The target is the arsenic resistance transcriptional regulator ArsR2 from Gammaproteobacteria.

Target sequence: MNPSLLFKCLSDETRLLSTLLIYTENELCVCELMEALDDSQPKISRHLAQLRSCGLLADRRDRQWVYYRLHPDLGSWVHEILATTAGAEKERLSQALDKLHVMQCRPQSCA

Starting antibody Fv, with VH and VL each numbered sequentially: VH: QVQLVQSGAEVKKPGASVKVSCKASGYNYNDPLIHWVRQAPGQGLEWMGRININIGWIKYAPRLQDRVTMTRDTSTSTVYMELSSLRSEDTAVYYCARQEGKHITYWGQGTTVTVSS VL: DVVMTQSPLSLPVTLGQPASISCKSSQSLVASDGQRYLNWFQQRPGQSPRRLIYWASNRASGVPDRFSGSGSGTDFTLKISRVEAEDVGVYYCMQDLAFPYTFGQGTRLEIK

Here is the predicted structure of the unmutated complex.
Amino acid sequence: MNPSLLFKCLSDETRLLSTLLIYTENELCVCELMEALDDSQPKISRHLAQLRSCGLLADRRDRQWVYYRLHPDLGSWVHEILATTAGAEKERLSQALDKLHVMQCRPQSCA
Amino acid sequence: QVQLVQSGAEVKKPGASVKVSCKASGYNYNDPLIHWVRQAPGQGLEWMGRININIGWIKYAPRLQDRVTMTRDTSTSTVYMELSSLRSEDTAVYYCARQEGKHITYWGQGTTVTVSS
Amino acid sequence: DVVMTQSPLSLPVTLGQPASISCKSSQSLVASDGQRYLNWFQQRPGQSPRRLIYWASNRASGVPDRFSGSGSGTDFTLKISRVEAEDVGVYYCMQDLAFPYTFGQGTRLEIK
């Protein structure tokens, strides 16, 4: 991971907000991101695949659920950029997190 | 390995404040959420809140939010819980606990706080 | 707040016999992802709590297979198939779906 790749990977608002939400909550699945961002599963899934492909996210499977977290090999400078950016987006992230923290049950799996 | 080491026991008078520390040795950036949970003598467990050690963001239990303050020092990987306007019913063991993935997984050794008149 | 109600609160058990602890929540602990946000902790005398079960039925690392969790919705159960002496302590259920996170009252397991 180098700075140019990082900023290219985060140049989309959905990828940026998804990454910041995961950074804040430790790990999230597609369903949680859909709820927090009020967005469609196909769009969220596509952006998560791009974030994984660029090396920013890793996924973990638990039975039928897939959870996304920051890639464990990221350098401290990436974490510092994300922390500063989360601070700049605090109000918007807080609104999204409020939705997530009162998340309603849905019958769909997080895949 | 991550270990949570808490500061030592405290004896306080009513109306005072107490600040308990919790150092996350072996800390990494991937599991940043530290919770505080207390247990009064012979009683059950009460969740007090959590802090993200990377960014300093906090969620407080509403029942305590007026009296509890959580802070962190990223340079030492240490979180702090301060409880003000102490009452005798605040006598408890105070635990920090680290979240792994979605769930509280590792617990500190606990810090006994005694509030006596 | 989600109220967590355990029963029984005191559970004397003969060594080698099974034990069962019930936990009921005031609202469903099943999130929109279909996952169950119910955990079980064990607290031995004089020790910090220890995670036993997460996601209602997943045993934590190092937990013996005599411990099992089950349930969904609002009704959950912890079972110990054969109680051993080291199982003495207090058992807590906890929900981590909604803030504030809340615990049951605890069930004290004792060897009679």
């Amino acid at each position: 991971m180098n700075p140019s790749l990082l900023f290219k990977c985060l140049s989309d608002e959905t990828r940026l907000l998804s990454t910041l939400l995961i950074y804040t909550e430790n790990e999230l699945c597609v369903c949680e991101l859909m709820e927090a961002l009020d967005d469609s599963q196909p769009k969220i899934s596509r952006h998560l695949a791009q974030l994984r492909s660029c090396g920013l996210l890793a996924d973990r499977r638990d039975r039928q659920w897939v959870y996304y977290r920051l890639h464990p090999d990221l350098g401290s400078w990436v974490h510092e950029i994300l922390a500063t950016t989360a601070g700049a987006e605090k109000e918007r992230l807080s609104q999204a997190l409020d939705k997530l923290h009162v998340m309603q049950c849905r019958p769909q799996s997080c895949a | 390995q991550v270990q949570l080491v808490q500061s030592g026991a405290e004896v306080k008078k009513p109306g005072a404040s107490v600040k308990v520390s919790c150092k996350a040795s072996g800390y990494n950036y991937n599991d940043p959420l530290i919770h505080w949970v207390r247990q009064a003598p012979g009683q059950g467990l009460e969740w007090m809140g959590r802090i993200n050690i990377n960014i300093g963001w906090i969620k407080y239990a509403p029942r305590l939010q007026d009296r509890v303050t959580m802070t962190r020092d990223t340079s030492t990987s240490t979180v702090y819980m301060e409880l003000s306007s102490l009452r005798s019913e605040d006598t408890a063991v105070y635990y920090c606990a680290r979240q792994e993935g979605k769930h509280i997984t590792y617990w500190g050794q606990g810090t006994t706080v005694t509030v006596s008149s | 707040d989600v109220v967590m109600t355990q029963s029984p609160l005191s559970l004397p058990v003969t060594l080698g016999q099974p034990a069962s602890i019930s936990c009921k929540s005031s609202q469903s602990l099943v999130a929109s992802d279909g996952q169950r946000y119910l955990n079980w902790f064990q607290q031995r005398p004089g020790q910090s709590p220890r995670r036993l079960i997460y996601w209602a039925s997943n045993r934590a690392s190092g937990v013996p297979d005599r411990f099992s969790g089950s349930g969904s919705g609002t009704d959950f159960t912890l079972k110990i198939s054969r109680v051993e002496a080291e199982d003495v302590g207090v058992y807590y259920c906890m929900q981590d779906l909604a803030f504030p996170y809340t615990f049951g009252q605890g069930t004290r397991l004792e060897i009679k």

All structures and binding outcomes described here are computed predictions, not measurements.

The first variant, VL Y37R, is predicted to enhance affinity over the starting design. The CDR-L1 tyrosine only grazes target E32, and the arginine grazes both E32 and Q104. A positive charge near the glutamate plausibly helps, though such light contacts leave the reason uncertain. This becomes the working design.

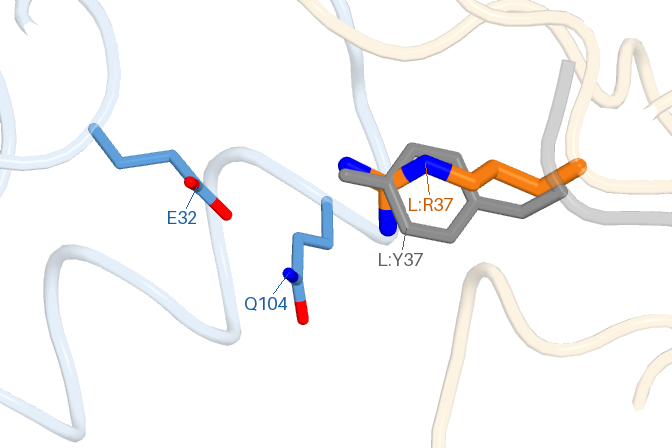
VL Y37R beside target E32 and Q104, with the old side chain gray, the new one orange and target residues blue. Dashes in these pictures mark polar contacts in a single prediction; the discussion ignores those that don't recur across predictions.

VH Y29H + VL S32Y pushes predicted binding downward. In CDR-H1, histidine keeps the tyrosine's contact with target H79 but loses S76. The new CDR-L1 tyrosine lies against target C31, E32, M103 and Q104 and hydrogen-bonds to E32, while neighboring VL D33 loses its backbone hydrogen bond to target W65. Either edit could be responsible, and both are dropped.

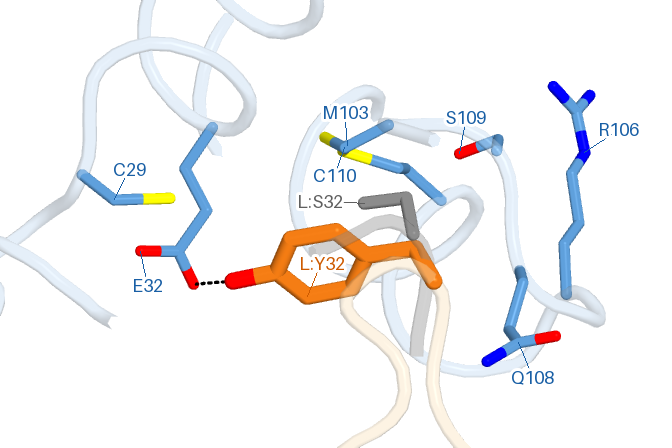
VL S32Y with target residues including E32, M103, S109 and C110.

VH G101Y seems to hurt modelled binding. This CDR-H3 position keeps its backbone hydrogen bond to target N26, and the ring adds contacts with E27, R60 and R69. Those gains don't explain the loss; perhaps the loop needs the backbone freedom of glycine, which stays.

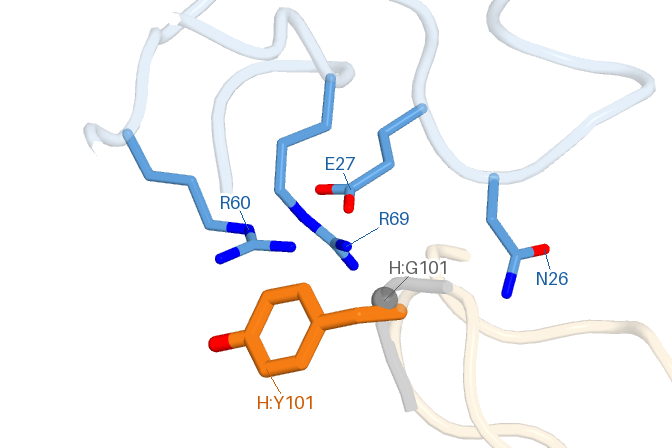
VH G101Y with target N26, E27, R60 and R69.

VH N30E + VH H103E weakens predicted affinity. In CDR-H1, the asparagine brushes target N26, R69 to P72 and H79, whereas the glutamate settles against L70. VH position 103, in CDR-H3, has no steady target contact either way. The contacts offer no clear cause, and the pair is set aside.

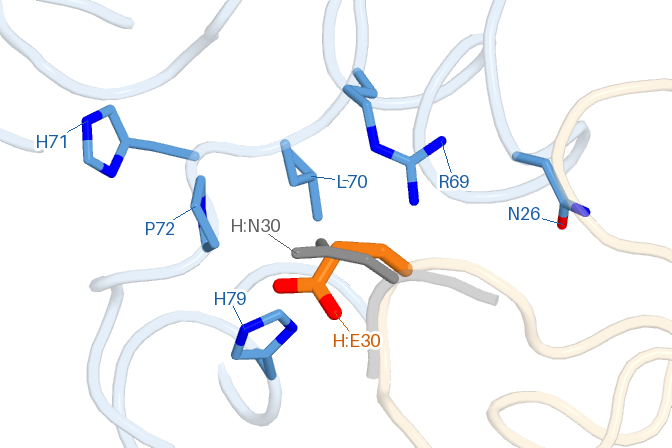
VH N30E with target N26, R69, L70, H71, P72 and H79.

Consider VL F99E: relative to the working design, expected affinity is lowered. The CDR-L3 phenylalanine rests against target H101, which the glutamate hardly reaches. An aromatic face probably suits that histidine better than a flexible carboxylate that is costly to take out of water. The phenylalanine stays.

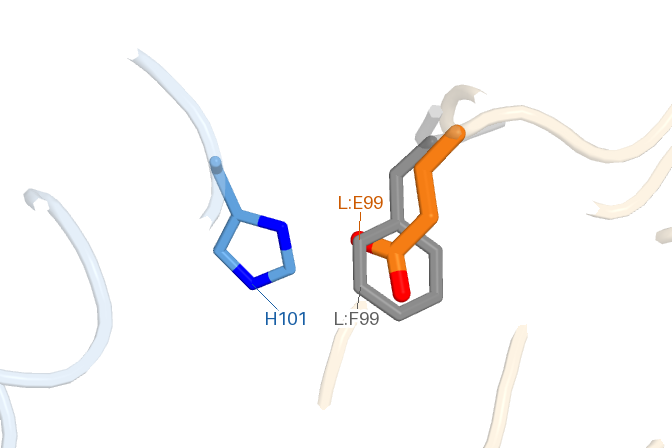
VL F99E beside target H101.

VL R37S, compared with the working design, is predicted to reduce affinity. Serine gives up the arginine's light contacts with target E32 and Q104, and nearby VL S32 loses its contact with target M103 and its backbone hydrogen bond with C110. A side chain this short may leave CDR-L1 less well supported, so arginine is retained.

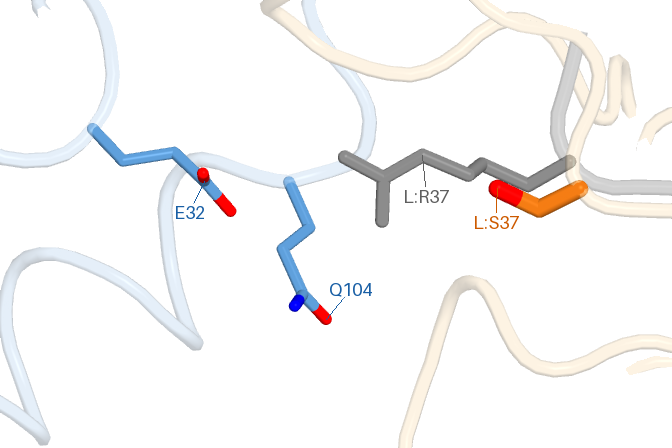
VL R37S beside target E32 and Q104.

VH P32A + VL R37Y moves predicted binding essentially nowhere. The CDR-H1 proline leans on target N26, while alanine makes a backbone hydrogen bond to it. The restored VL tyrosine skims target E32 and Q104, as the arginine does. Since tyrosine fares worse than arginine in the first comparison, the alanine may be compensating, but it is not tested alone. Neither edit is kept.

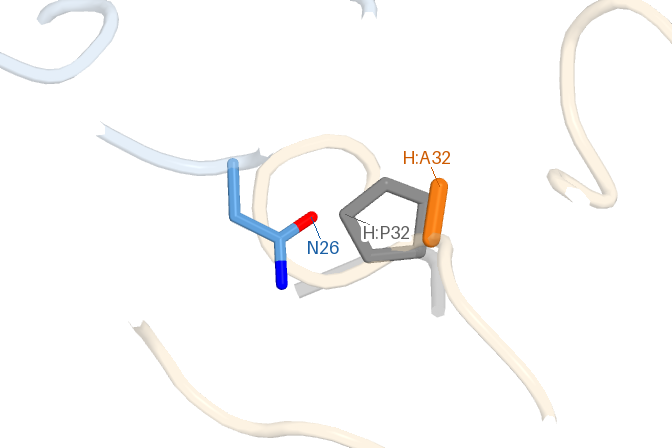
VH P32A beside target N26.

VH N52S seems to hurt modelled binding severely. The CDR-H2 asparagine hydrogen-bonds to the backbone of target T24. With serine, the antibody cannot be placed reliably on the target, so there are no new contacts to read. Serine may be too short to make a bond that anchors the loop, and the asparagine stays.

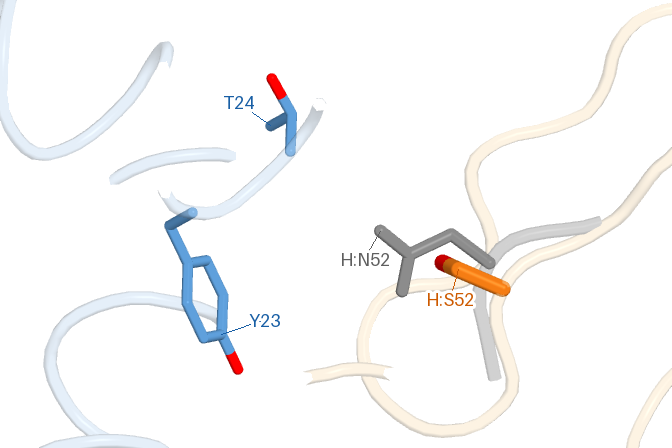
VH N52S, laid onto the earlier design's pose, with target Y23 and T24.

VL D33Y improves predicted affinity. The CDR-L1 aspartate makes a backbone hydrogen bond to target W65 and a hydrogen bond to Y67, but holds its negative charge close to E32. Tyrosine instead lies against target C31 and E32, probably replacing repulsion with useful packing. VL S32 also gains a hydrogen bond to target E35, and VL W55 meets target D62 and R63, although contacts with Y23, E27 and M103 are lost. The edit joins the working design.

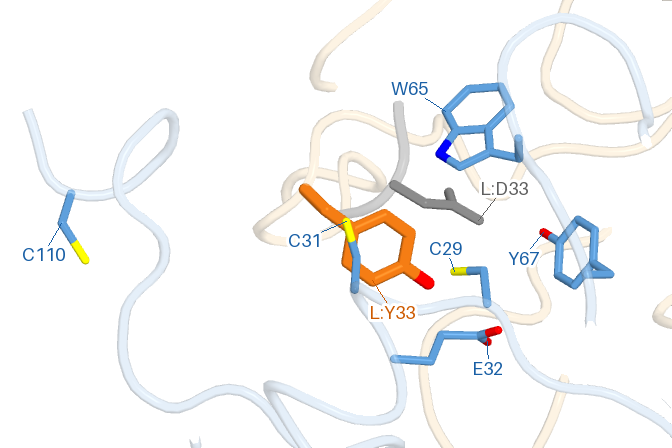
VL D33Y with target residues including C31, E32, W65 and Y67.

Take VH N54Y: expected affinity is neither raised nor lowered. The CDR-H2 asparagine just brushes target Y23, and the larger tyrosine only brushes Y23 and A83, apparently finding little to grip. Contacts elsewhere shift in both directions, and the working design is unchanged.

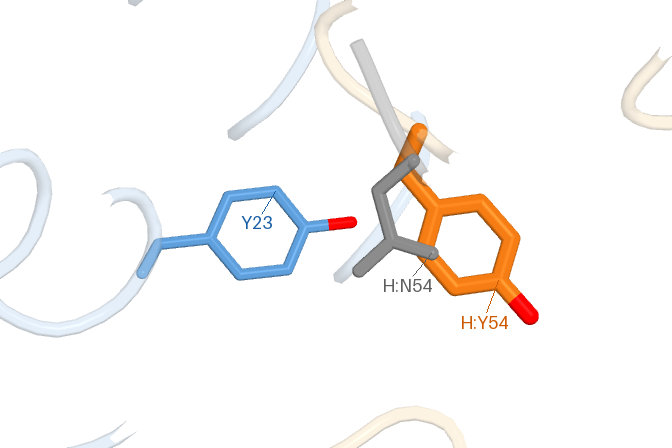
VH N54Y beside target Y23.

VH P32N + VH N54Y is predicted to enhance affinity over the working design. VH N32 replaces the proline's packing against target N26 with a backbone hydrogen bond, while VH Y54 again only skims target Y23 and A83. VH I55 gains contact with target A86 and VH W57 with target L97, though VH D31 loses its hydrogen bond to target N26 and VL R37 loses a salt bridge with target E32.

Because VH N54Y alone is neutral, the gain points to VH P32N, by itself or together with the tyrosine. Alanine makes a backbone bond here too, so the benefit may come from removing proline, which lacks an amide hydrogen and constrains the loop. Both edits are carried forward.

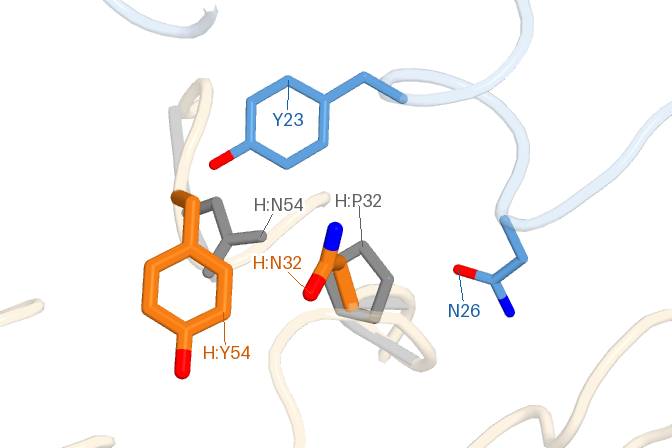
VH P32N + VH N54Y with target Y23 and N26.

VH K102R + VH T105A pushes computed binding downward. In CDR-H3, arginine keeps the lysine's contacts with target E27 and Y67 and its salt bridge with E32, and adds a bridge with E25. VH position 105 has no steady target contact before or after. Elsewhere, VL Y54 loses its packing against target D62, and VL W55 against target R63 and W65, which might contribute. The pair is dropped.

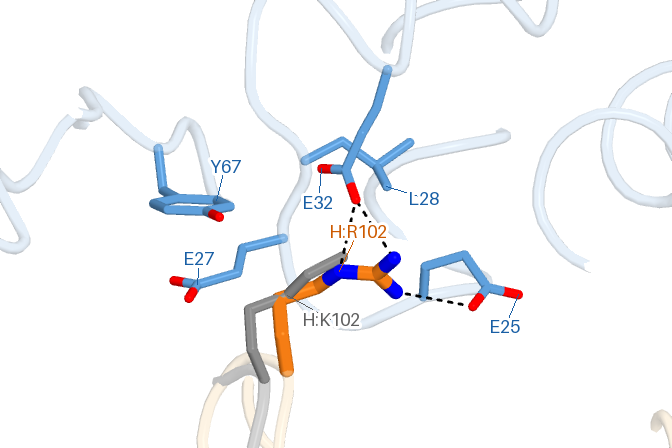
VH K102R with target E25, E27, L28, E32 and Y67.

VH K102R alone seems not to matter for predicted binding. Arginine again bridges to both target E25 and E32, where lysine bridges only to E32, so either cation appears to satisfy this acidic patch. That implicates VH T105A, alone or in combination, in the previous loss, perhaps through the shape of the loop. Lysine stays.

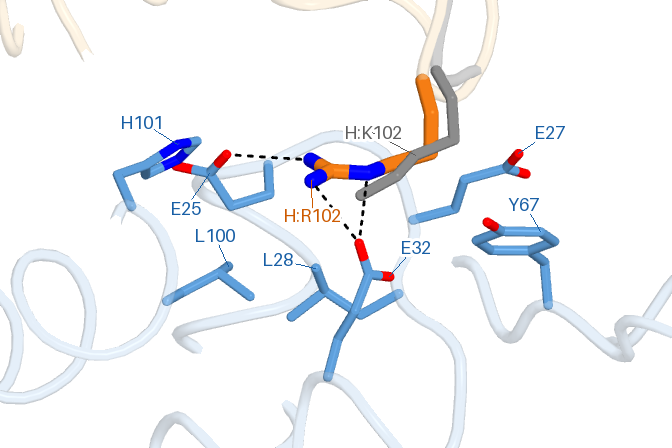
VH K102R with target residues including E25, E32, Y67 and H101.

VL A31N + VL R37L leaves predicted affinity about as it is. In CDR-L1, asparagine meets target Q104 where alanine has no steady contact, and leucine grazes Q104 where arginine grazes E32. A positive charge at VL position 37 therefore looks dispensable in this setting, though the asparagine could be masking a cost. Neither edit is adopted.

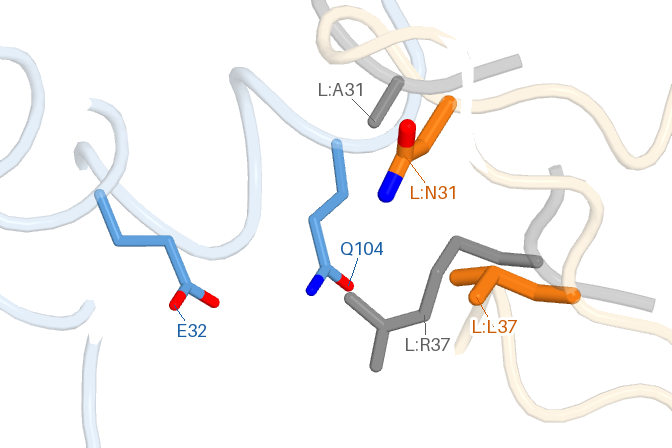
VL A31N + VL R37L with target E32 and Q104.

Consider VH K102R + VL A60F: expected affinity neither rises nor falls. Arginine retains the lysine's contacts and engages target E25 through both a salt bridge and a hydrogen bond to its backbone. VL position 60, in CDR-L2, makes no lasting target contact as either residue. The added polar contacts again bring no evident gain, and the working design stands.

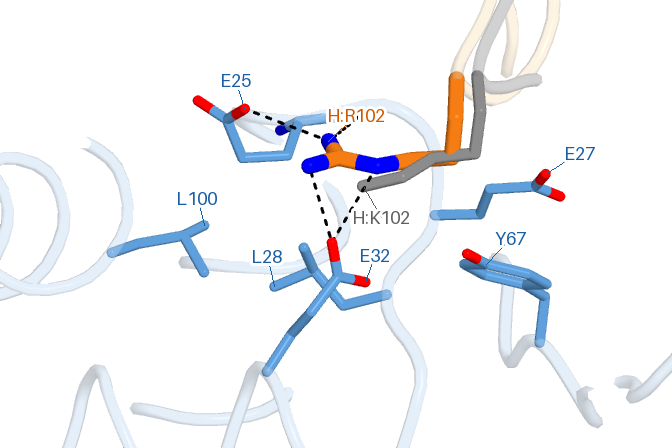
VH K102R with target residues including E25, E27, E32 and Y67.

VL A31N alone is predicted to preserve affinity. Here neither alanine nor asparagine holds a steady target contact, so the contact with target Q104 may depend on having VL L37 alongside. VL W55 loses packing against target D62, R63 and W65 with no net penalty, which cautions against blaming similar losses for the earlier decline. The edit is not kept.

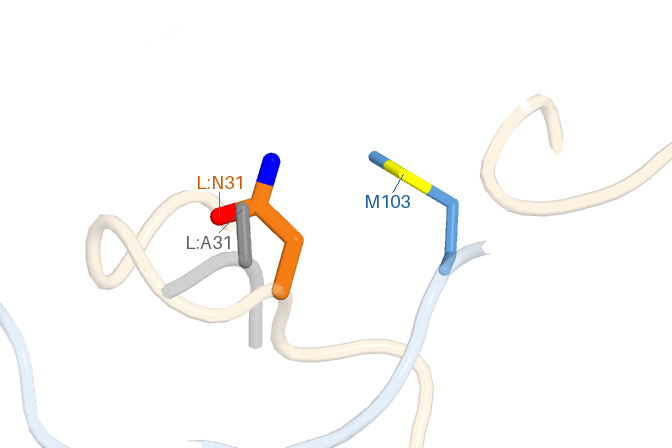
VL A31N beside target M103.

The best design overall carries VH P32N + VH N54Y + VL D33Y + VL Y37R. It is predicted to bind far better than the start, and its interface is modelled with confidence.

Final sequence: VH: QVQLVQSGAEVKKPGASVKVSCKASGYNYNDNLIHWVRQAPGQGLEWMGRINIYIGWIKYAPRLQDRVTMTRDTSTSTVYMELSSLRSEDTAVYYCARQEGKHITYWGQGTTVTVSS VL: DVVMTQSPLSLPVTLGQPASISCKSSQSLVASYGQRRLNWFQQRPGQSPRRLIYWASNRASGVPDRFSGSGSGTDFTLKISRVEAEDVGVYYCMQDLAFPYTFGQGTRLEIK

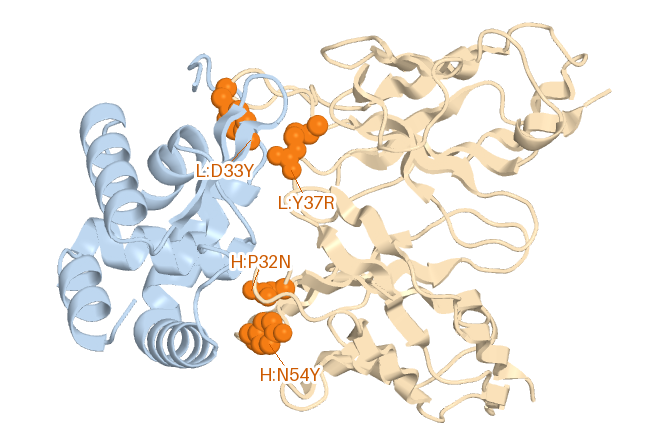
The final complex, with the target pale blue, the binder pale orange and side chains that differ from the start as orange spheres.

For ArsR2, the predictions favor a binder that hydrogen-bonds closely to the target's Y23 to N26 stretch. That means asparagine at VH 52, the most sensitive position tried, glycine at VH 101, and a residue such as asparagine in place of proline at VH 32. They also favor meeting the target's glutamates with positive or neutral side chains: VH R50 pairs with target E25, lysine or arginine at VH 102 pairs with target E32, and tyrosine at VL 33 lies against that same glutamate. At VL 37, arginine does better than serine or tyrosine as a single edit, although leucine is tolerated alongside VL A31N.

Around this polar center, the modelled interface uses aromatic and hydrophobic side chains. VL F99 covers target H101, while VH I55 and VH W57 sit against the target's helices and VL W55 lies by target W65 and Y67, though these last three are never varied. The predictions argue against acids at VL 33 or VL 99, serine at VH 52 or VL 37, and a bulky ring at VH 101, and they give no reason to assume that extra contacts alone mean tighter binding.